Nanobody mutations against a bacterial pleckstrin homology domain protein

Target, a pleckstrin homology domain-containing protein from Buchananella hordeovulneris: MSWFAVNKLEMVDICDISAEFSPVLMENERVVLGFKGIRDAVVFTDRRVLFMNRQGLTGKKTAYTTIPYTRIQAFELETAGTLDIDSEVKMWVAGLGAARLCFTPGTFIYGIGELLNEKCLNY

Starting nanobody (VHH), the binder: QVQLQESGGGLVQSGGSLRLSCAASRNKLIAFKYGWYRQAPGNQRELVASITLGFDTKYVDSVKGRFTISRDIAENTVYLQMNSLNPEDTAVYYCKGSFYVGETPLDYWGKGTQVTVSS

Structure prediction before any mutation:
């Protein structure tokens, strides 16, 4: 059961997507990976997983959601295997449940896995 | 295929500094790890420093405090700042980048750049 889900994420240039998150990024925070969906965007930084969701009928309201790496209890990578199918990342956050990210085929899922290993397992 | 190109090597006097750069050719592939290695004549290639996507760094003891590894993810480039060089640092320095191609982690090596430290 997912508390939060974002679909059709495609990797994008971090220079471009970083500007969209500039209102909430900290001064010395570095974006590592960036992904964009239809109404949503996700960046993995050196501090957190940071979501941007455009809301309402016009999409002019924006919500920014933060998941600090230290608050991820568990994560799951579901790879595409040998076919052109979507891959997923799930992250369980205490008290909130799972956040689910679905990516377009060919997405850098193993790079996400390496980053999560580094940030969640080295405390 | 990823191609790595080192630059910044050369001849320097003992106590001097050099900055090595390594650029990767395919900007849509992001290395999950970069490393600098060196090989002196007659020796095996040895790790000098490494850096991950999350900017975690590791150094061989002989260079700690003198060398600094860094990366620019947007430019797909890794650097090695080498300070307080001594003749024992003389070697060919190689960049290694580790990338996922599909499900398989693959390592790519640059051609190397010569660093020579005179006494």
């Amino acid at each position: 059961m997912s508390w939060f889900a974002v679909n059709k994420l495609e990797m994008v240039d971090i220079c471009d997507i970083s500007a969209e998150f500039s209102p909430v990024l900290m001064e010395n925070e570095r974006v590592v990976l960036g992904f964009k969906g239809i109404r949503d965007a996700v960046v993995f930084t050196d501090r957190r997983v940071l979501f941007m969701n455009r809301q309402g009928l016009t999409g002019k309201k924006t919500a920014y959601t933060t998941i600090p790496y230290t608050r991820i209890q568990a994560f799951e990578l579901e790879t595409a295997g040998t076919l052109d199918i979507d891959s997923e990342v799930k992250m369980w956050v205490a008290g909130l449940g799972a956040a689910r990210l679905c990516f377009t085929p060919g997405t850098f899922i193993y790079g996400i896995g390496e980053l999560l290993n580094e940030k969640c397992l080295n405390y | 295929q990823v191609q790595l190109q080192e630059s910044g090597g050369g001849l320097v006097q003992s106590g001097g500094s050099l900055r090595l750069s390594c650029a990767a050719s395919r900007n849509k592939l992001i290395a999950f790890k970069y490393g600098w290695y060196r090989q002196a004549p007659g020796n095996q290639r040895e790790l000098v420093a490494s850096i991950t996507l999350g900017f975690d760094t590791k150094y061989v003891d002989s260079v700690k405090g003198r060398f600094t590894i860094s990366r620019d993810i947007a430019e797909n480039t890794v650097y090695l700042q080498m300070n307080s060089l001594n003749p024992e640092d003389t070697a060919v320095y190689y960049c290694k980048g580790s990338f996922y191609v599909g499900e398989t982690p693959l390592d790519y090596w640059g051609k190397g750049t010569q660093v020579t430290v005179s006494s």

The target site includes helical residues Ile14, Tyr110, Gly111, Glu114, Glu118 and Lys119, strand residues Met11 and Val32, and loop residues Arg30, Asp46 and Phe108. The binder approaches it with all three CDRs, while its framework residues Ile73 and Ala74 rest against target Ile14. Numbering is sequential along each chain and follows no antibody scheme.

All structures and binding effects here are computed, with nothing measured experimentally. Each step mutates the working design, the best so far, and is compared with it.

Step 1, p.Gly54Leu in CDR2, is expected to hurt binding badly. Binder Gly54 hydrogen bonds through its backbone to target Glu118 and Lys119, whereas the leucine variant has no reliable pose. Glycine may allow a close approach or a backbone turn that leucine cannot manage. The starting design stays.

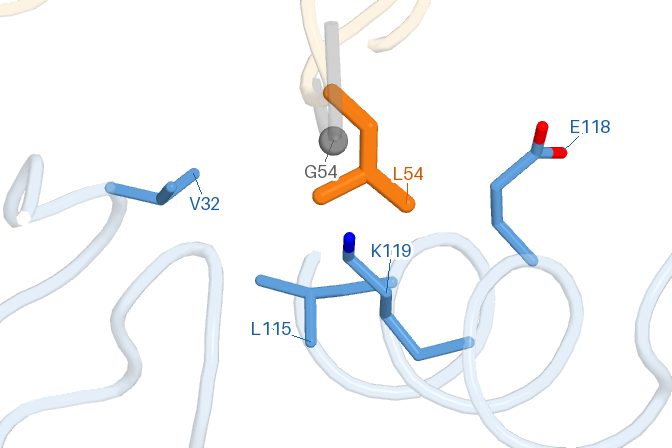
The p.Gly54Leu mutation near target Glu118 and Lys119, with close-ups showing old side chains in gray, new ones in orange and target residues in blue. Only one of the repeated predictions is pictured each time, with dashes for its possible hydrogen bonds; the discussion ignores those that don't recur across predictions.

Step 2 makes p.Thr52Tyr, also in CDR2, and is expected to hurt severely. The binder's small threonine hydrogen bonds to target Glu118. Tyrosine has a hydroxyl too, but at the end of a rigid ring that may not fit here. The variant cannot be placed with confidence and is dropped.

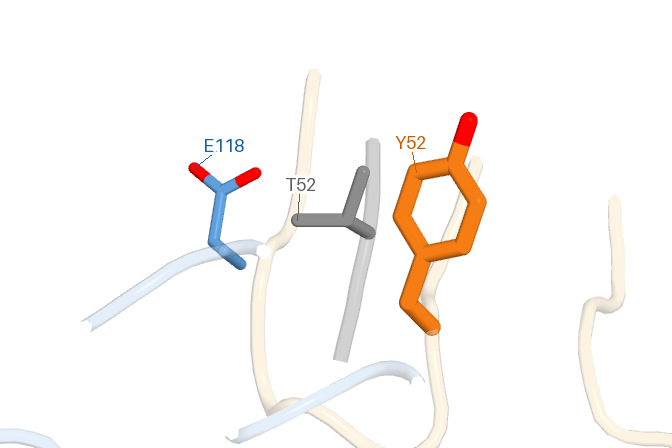
The p.Thr52Tyr mutation beside target Glu118.

In step 3, p.Thr52Pro + p.Leu53Phe is expected to hurt greatly. Proline lacks the hydroxyl that binder Thr52 offers target Glu118, and phenylalanine adds bulk where binder Leu53 lies against target Val32 and Gly111. No dependable pose emerges, and either mutation could be responsible. Neither is kept.

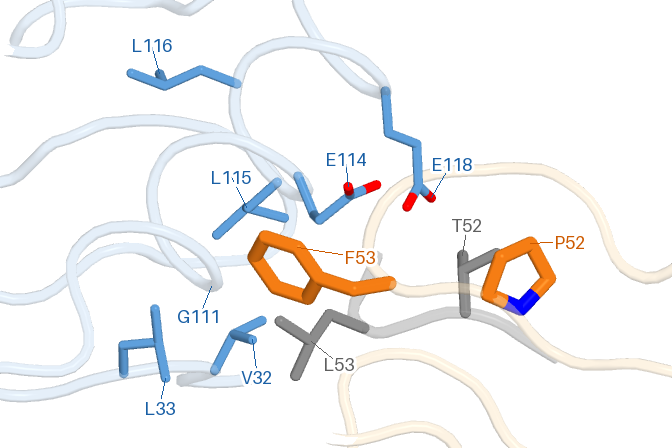
The p.Thr52Pro + p.Leu53Phe variant laid onto the earlier pose, near target Val32, Gly111 and Glu118.

Step 4, p.Leu53Asp + p.Gly54Lys, is expected to hurt heavily and is discarded. It puts one charge where binder Leu53 meets nonpolar target Val32, and another where binder Gly54 bonds to target Glu118 and Lys119. Burying a charge and crowding the loop are both plausible costs, but the pose is too uncertain to tell.

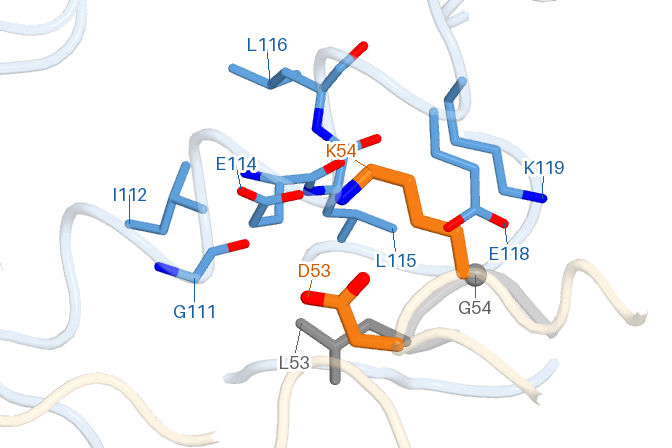
The p.Leu53Asp + p.Gly54Lys variant laid onto the earlier pose, near target Gly111, Glu118 and Lys119.

Step 5 moves to CDR3 with p.Tyr100Asp, which is expected to hurt a great deal. Binder Tyr100 packs against target Tyr110 and Glu114 and hydrogen bonds to the latter. Aspartate instead touches target Phe108 and Tyr110 and bonds to the target backbone at Ile109, Tyr110 and Gly111. Binder Glu103 also trades its packing on target Tyr110 for a backbone hydrogen bond. These new bonds apparently cannot replace the ring and its link to target Glu114, so tyrosine stays.

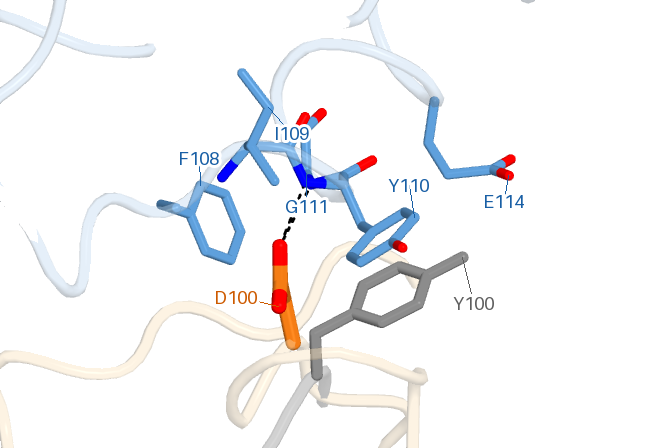
The p.Tyr100Asp mutation with target Phe108, Tyr110 and Glu114.

Step 6, p.Leu53Val, is expected to hurt sharply. Binder Leu53 reaches target Val32 and Gly111, while the valine variant has no trustworthy pose. Valine is hydrophobic but shorter and branched nearer the backbone, which suggests that shape matters here along with nonpolar character. Leucine is retained.

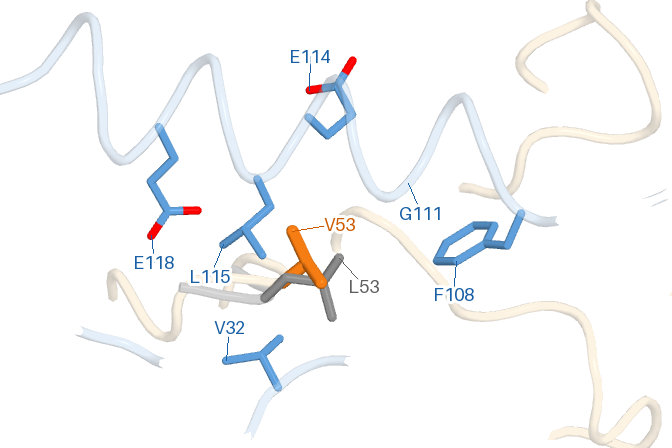
The p.Leu53Val mutation near target Val32 and Gly111.

With p.Ile30Arg + p.Thr52Asp, step 7 is expected to hurt badly. Binder Ile30, in CDR1, sits on the hydrophobic target residues Met11 and Phe108, an unpromising home for a charge. Aspartate at binder position 52 could also repel target Glu118, the threonine's partner. The pose is unresolved and the two effects cannot be separated, so the starting design still stands.

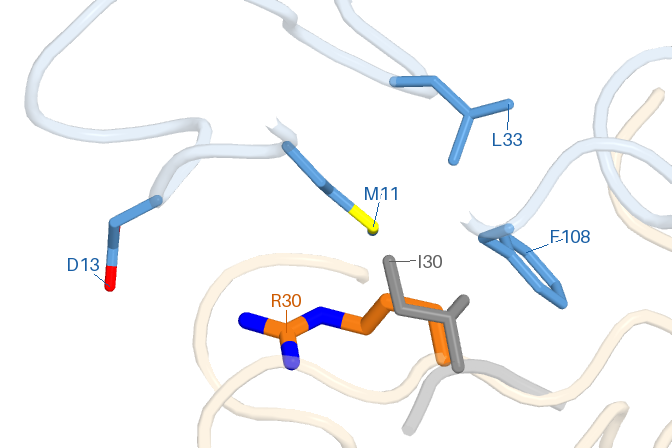
The p.Ile30Arg mutation near target Met11 and Phe108.

Step 8, p.Phe32Val in CDR1, is expected to help. The binder's valine packs against target Glu114 just as the phenylalanine does, so the contacts do not explain the gain. A smaller side chain may simply sit more easily against the helix. This variant becomes the working design.

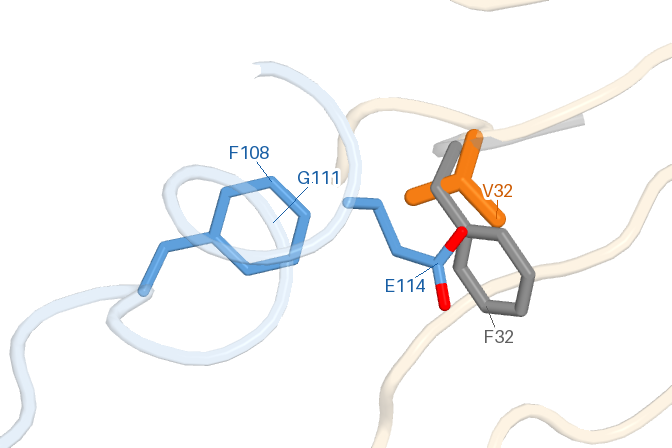
The p.Phe32Val mutation with target Phe108, Gly111 and Glu114.

In step 9, p.Thr52Arg + p.Asp56Asn is expected to help. Binder Arg52 gives up the threonine's hydrogen bond to target Glu118, but packs on that residue and forms a salt bridge with target Glu114. Binder Asp56 only grazes target Glu118 in the working design, whereas Asn56 packs against it and makes hydrogen bonds involving the backbone of each. Binder Phe55 gains a backbone bond to the same glutamate. Adding a positive charge and removing a negative one plausibly suits this acidic helix, although the share of each is unknown. Both mutations join p.Phe32Val in the working design.

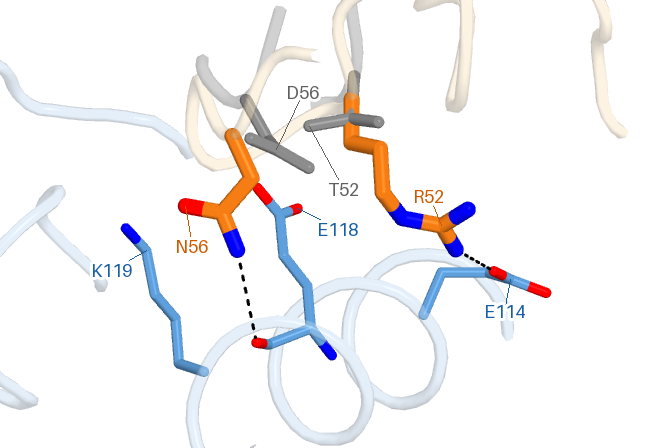
The p.Thr52Arg + p.Asp56Asn mutations with target Glu114, Glu118 and Lys119.

Step 10 tries p.Glu103Arg in CDR3 and is expected to make little difference. Either side chain packs on target Tyr110, so charge seems unimportant at this binder position. The glutamate stays.

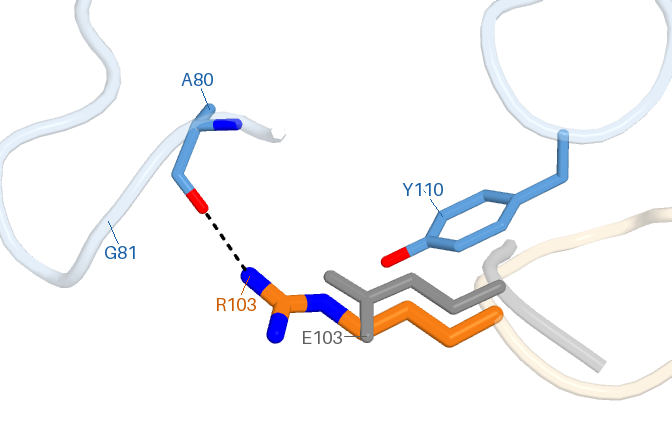
The p.Glu103Arg mutation beside target Tyr110.

Step 11, p.Gly54Ser, is expected to hurt greatly. The binder's serine hydrogen bonds to and packs on target Glu118, and binder Arg52 gains a salt bridge there. However, the glycine's backbone bonds to target Glu118 and Lys119 disappear. Binder Phe55 and Asn56 also lose their backbone bonds to target Glu118, and Asn56 loses its packing. Even a small side chain appears to unseat the loop, and glycine is kept.

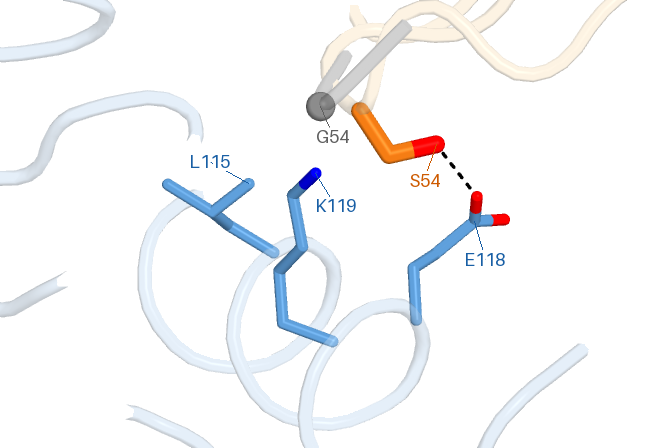
The p.Gly54Ser mutation with target Leu115, Glu118 and Lys119.

For step 12, p.Arg52Ser + p.Phe55Leu is expected to hurt. Binder Ser52 hydrogen bonds to target Glu118 but loses the salt bridge to target Glu114. Binder Leu55 keeps the phenylalanine's packing on target Arg30 and Val32, without its contact with target Asp46 or its backbone bond to target Glu118. New contacts from binder Leu53, Arg71 and Tyr100, to target Leu33, Arg30 and Gly111 respectively, do not seem to compensate. Either mutation may carry the cost, and both are dropped.

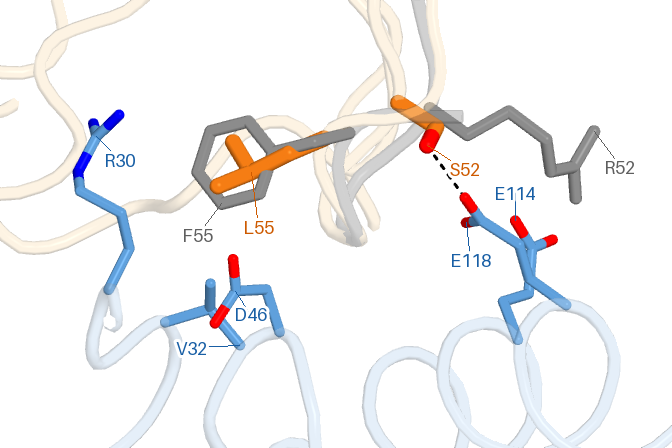
The p.Arg52Ser + p.Phe55Leu mutations with target Arg30, Val32, Asp46, Glu114 and Glu118.

Step 13, p.Glu103Val, is expected to leave binding about the same. Like glutamate and arginine, the binder's valine rests on target Tyr110, suggesting a contact that accepts quite different side chains. The working design is unchanged.

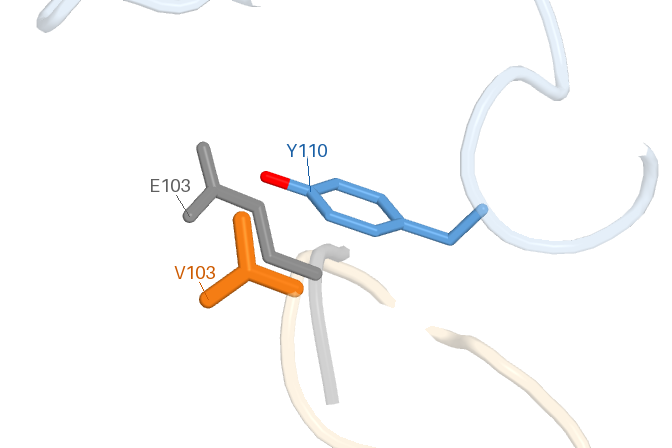
The p.Glu103Val mutation beside target Tyr110.

Step 14 combines p.Phe55Gln + p.Tyr100Leu and is expected to hurt severely. Binder Gln55 keeps the contact with target Asp46 and the backbone bond to target Glu118, but leaves target Arg30 and Val32. Binder Leu100 packs on target Phe108, Tyr110 and Glu114, as the tyrosine does by now, but cannot hydrogen bond to the glutamate. The loss of either aromatic ring could matter, and the pair is not adopted.

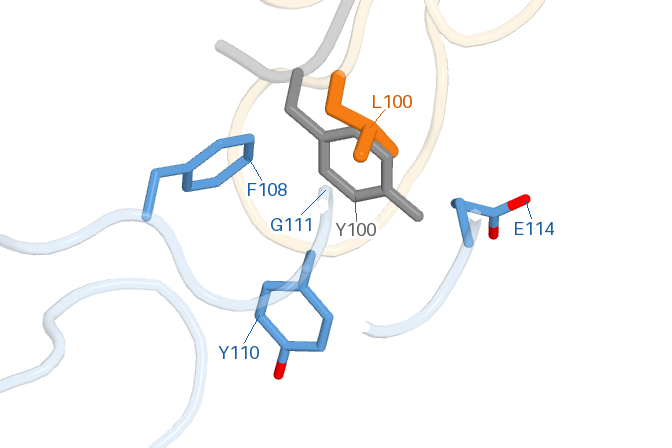
The p.Tyr100Leu mutation with target Phe108, Tyr110 and Glu114.

In step 15, p.Arg52His is expected to hurt heavily. The binder's histidine touches target Glu114 and Glu118 and hydrogen bonds to the latter, but the salt bridge to target Glu114 is gone. Histidine is shorter, stiffer and mostly neutral, so this single mutation suggests that arginine's charge and flexible reach matter. Arginine stays.

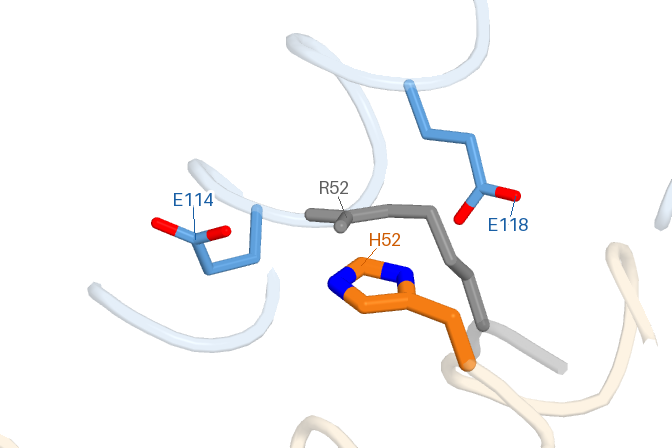
The p.Arg52His mutation with target Glu114 and Glu118.

Step 16, p.Leu53Asn, is expected to hurt badly. In the working design, binder Leu53 packs on target Val32 and bonds through its backbone to target Glu118. Asparagine has a similar outline but is polar, and the variant has no credible pose. Together with the valine result, this suggests a need for both leucine's shape and its hydrophobicity. The mutation is discarded.

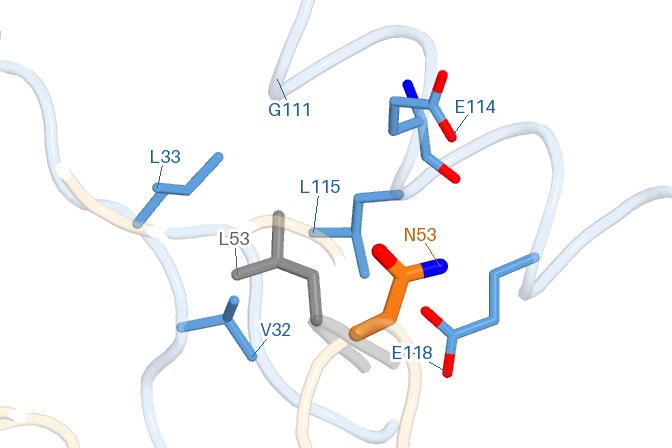
The p.Leu53Asn variant laid onto the earlier pose, near target Val32, Leu115 and Glu118.

The best design overall carries p.Phe32Val + p.Thr52Arg + p.Asp56Asn. It is predicted to bind far better than the start, with a confidently modelled interface.

Final nanobody: QVQLQESGGGLVQSGGSLRLSCAASRNKLIAVKYGWYRQAPGNQRELVASIRLGFNTKYVDSVKGRFTISRDIAENTVYLQMNSLNPEDTAVYYCKGSFYVGETPLDYWGKGTQVTVSS

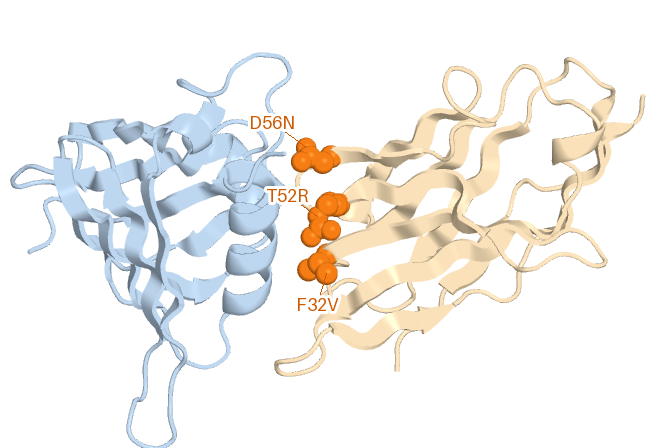
The whole final complex, with the target in pale blue, the binder in pale orange and side chains that differ from the start as orange spheres.

The predictions favor a binder whose CDR2 lies close against target Glu114 and Glu118. Arginine at binder position 52 supplies the salt bridge, and binder residues 53 to 56 all make backbone hydrogen bonds to target Glu118. That arrangement appears to need glycine at 54 and leucine at 53, the latter against target Val32. Neutral asparagine at binder position 56 is favored in combination with the arginine.

Elsewhere on the binder, the predictions favor valine over phenylalanine at 32, and tyrosine at 100, where it packs on target Phe108 and Tyr110 and bonds to target Glu114. Binder Phe55 and Ile30 supply nonpolar packing and look worth keeping, though they are only mutated alongside other residues. Binder Ile73 and Ala74 are untested, and position 103 accepts all three side chains examined.

The changes to avoid in the binder, by these predictions, are a side chain at 54, a shorter or polar residue at 53, tyrosine or histidine at 52, and aspartate at 100. New polar contacts are a poor trade when they cost the loop its backbone bonds to target Glu118.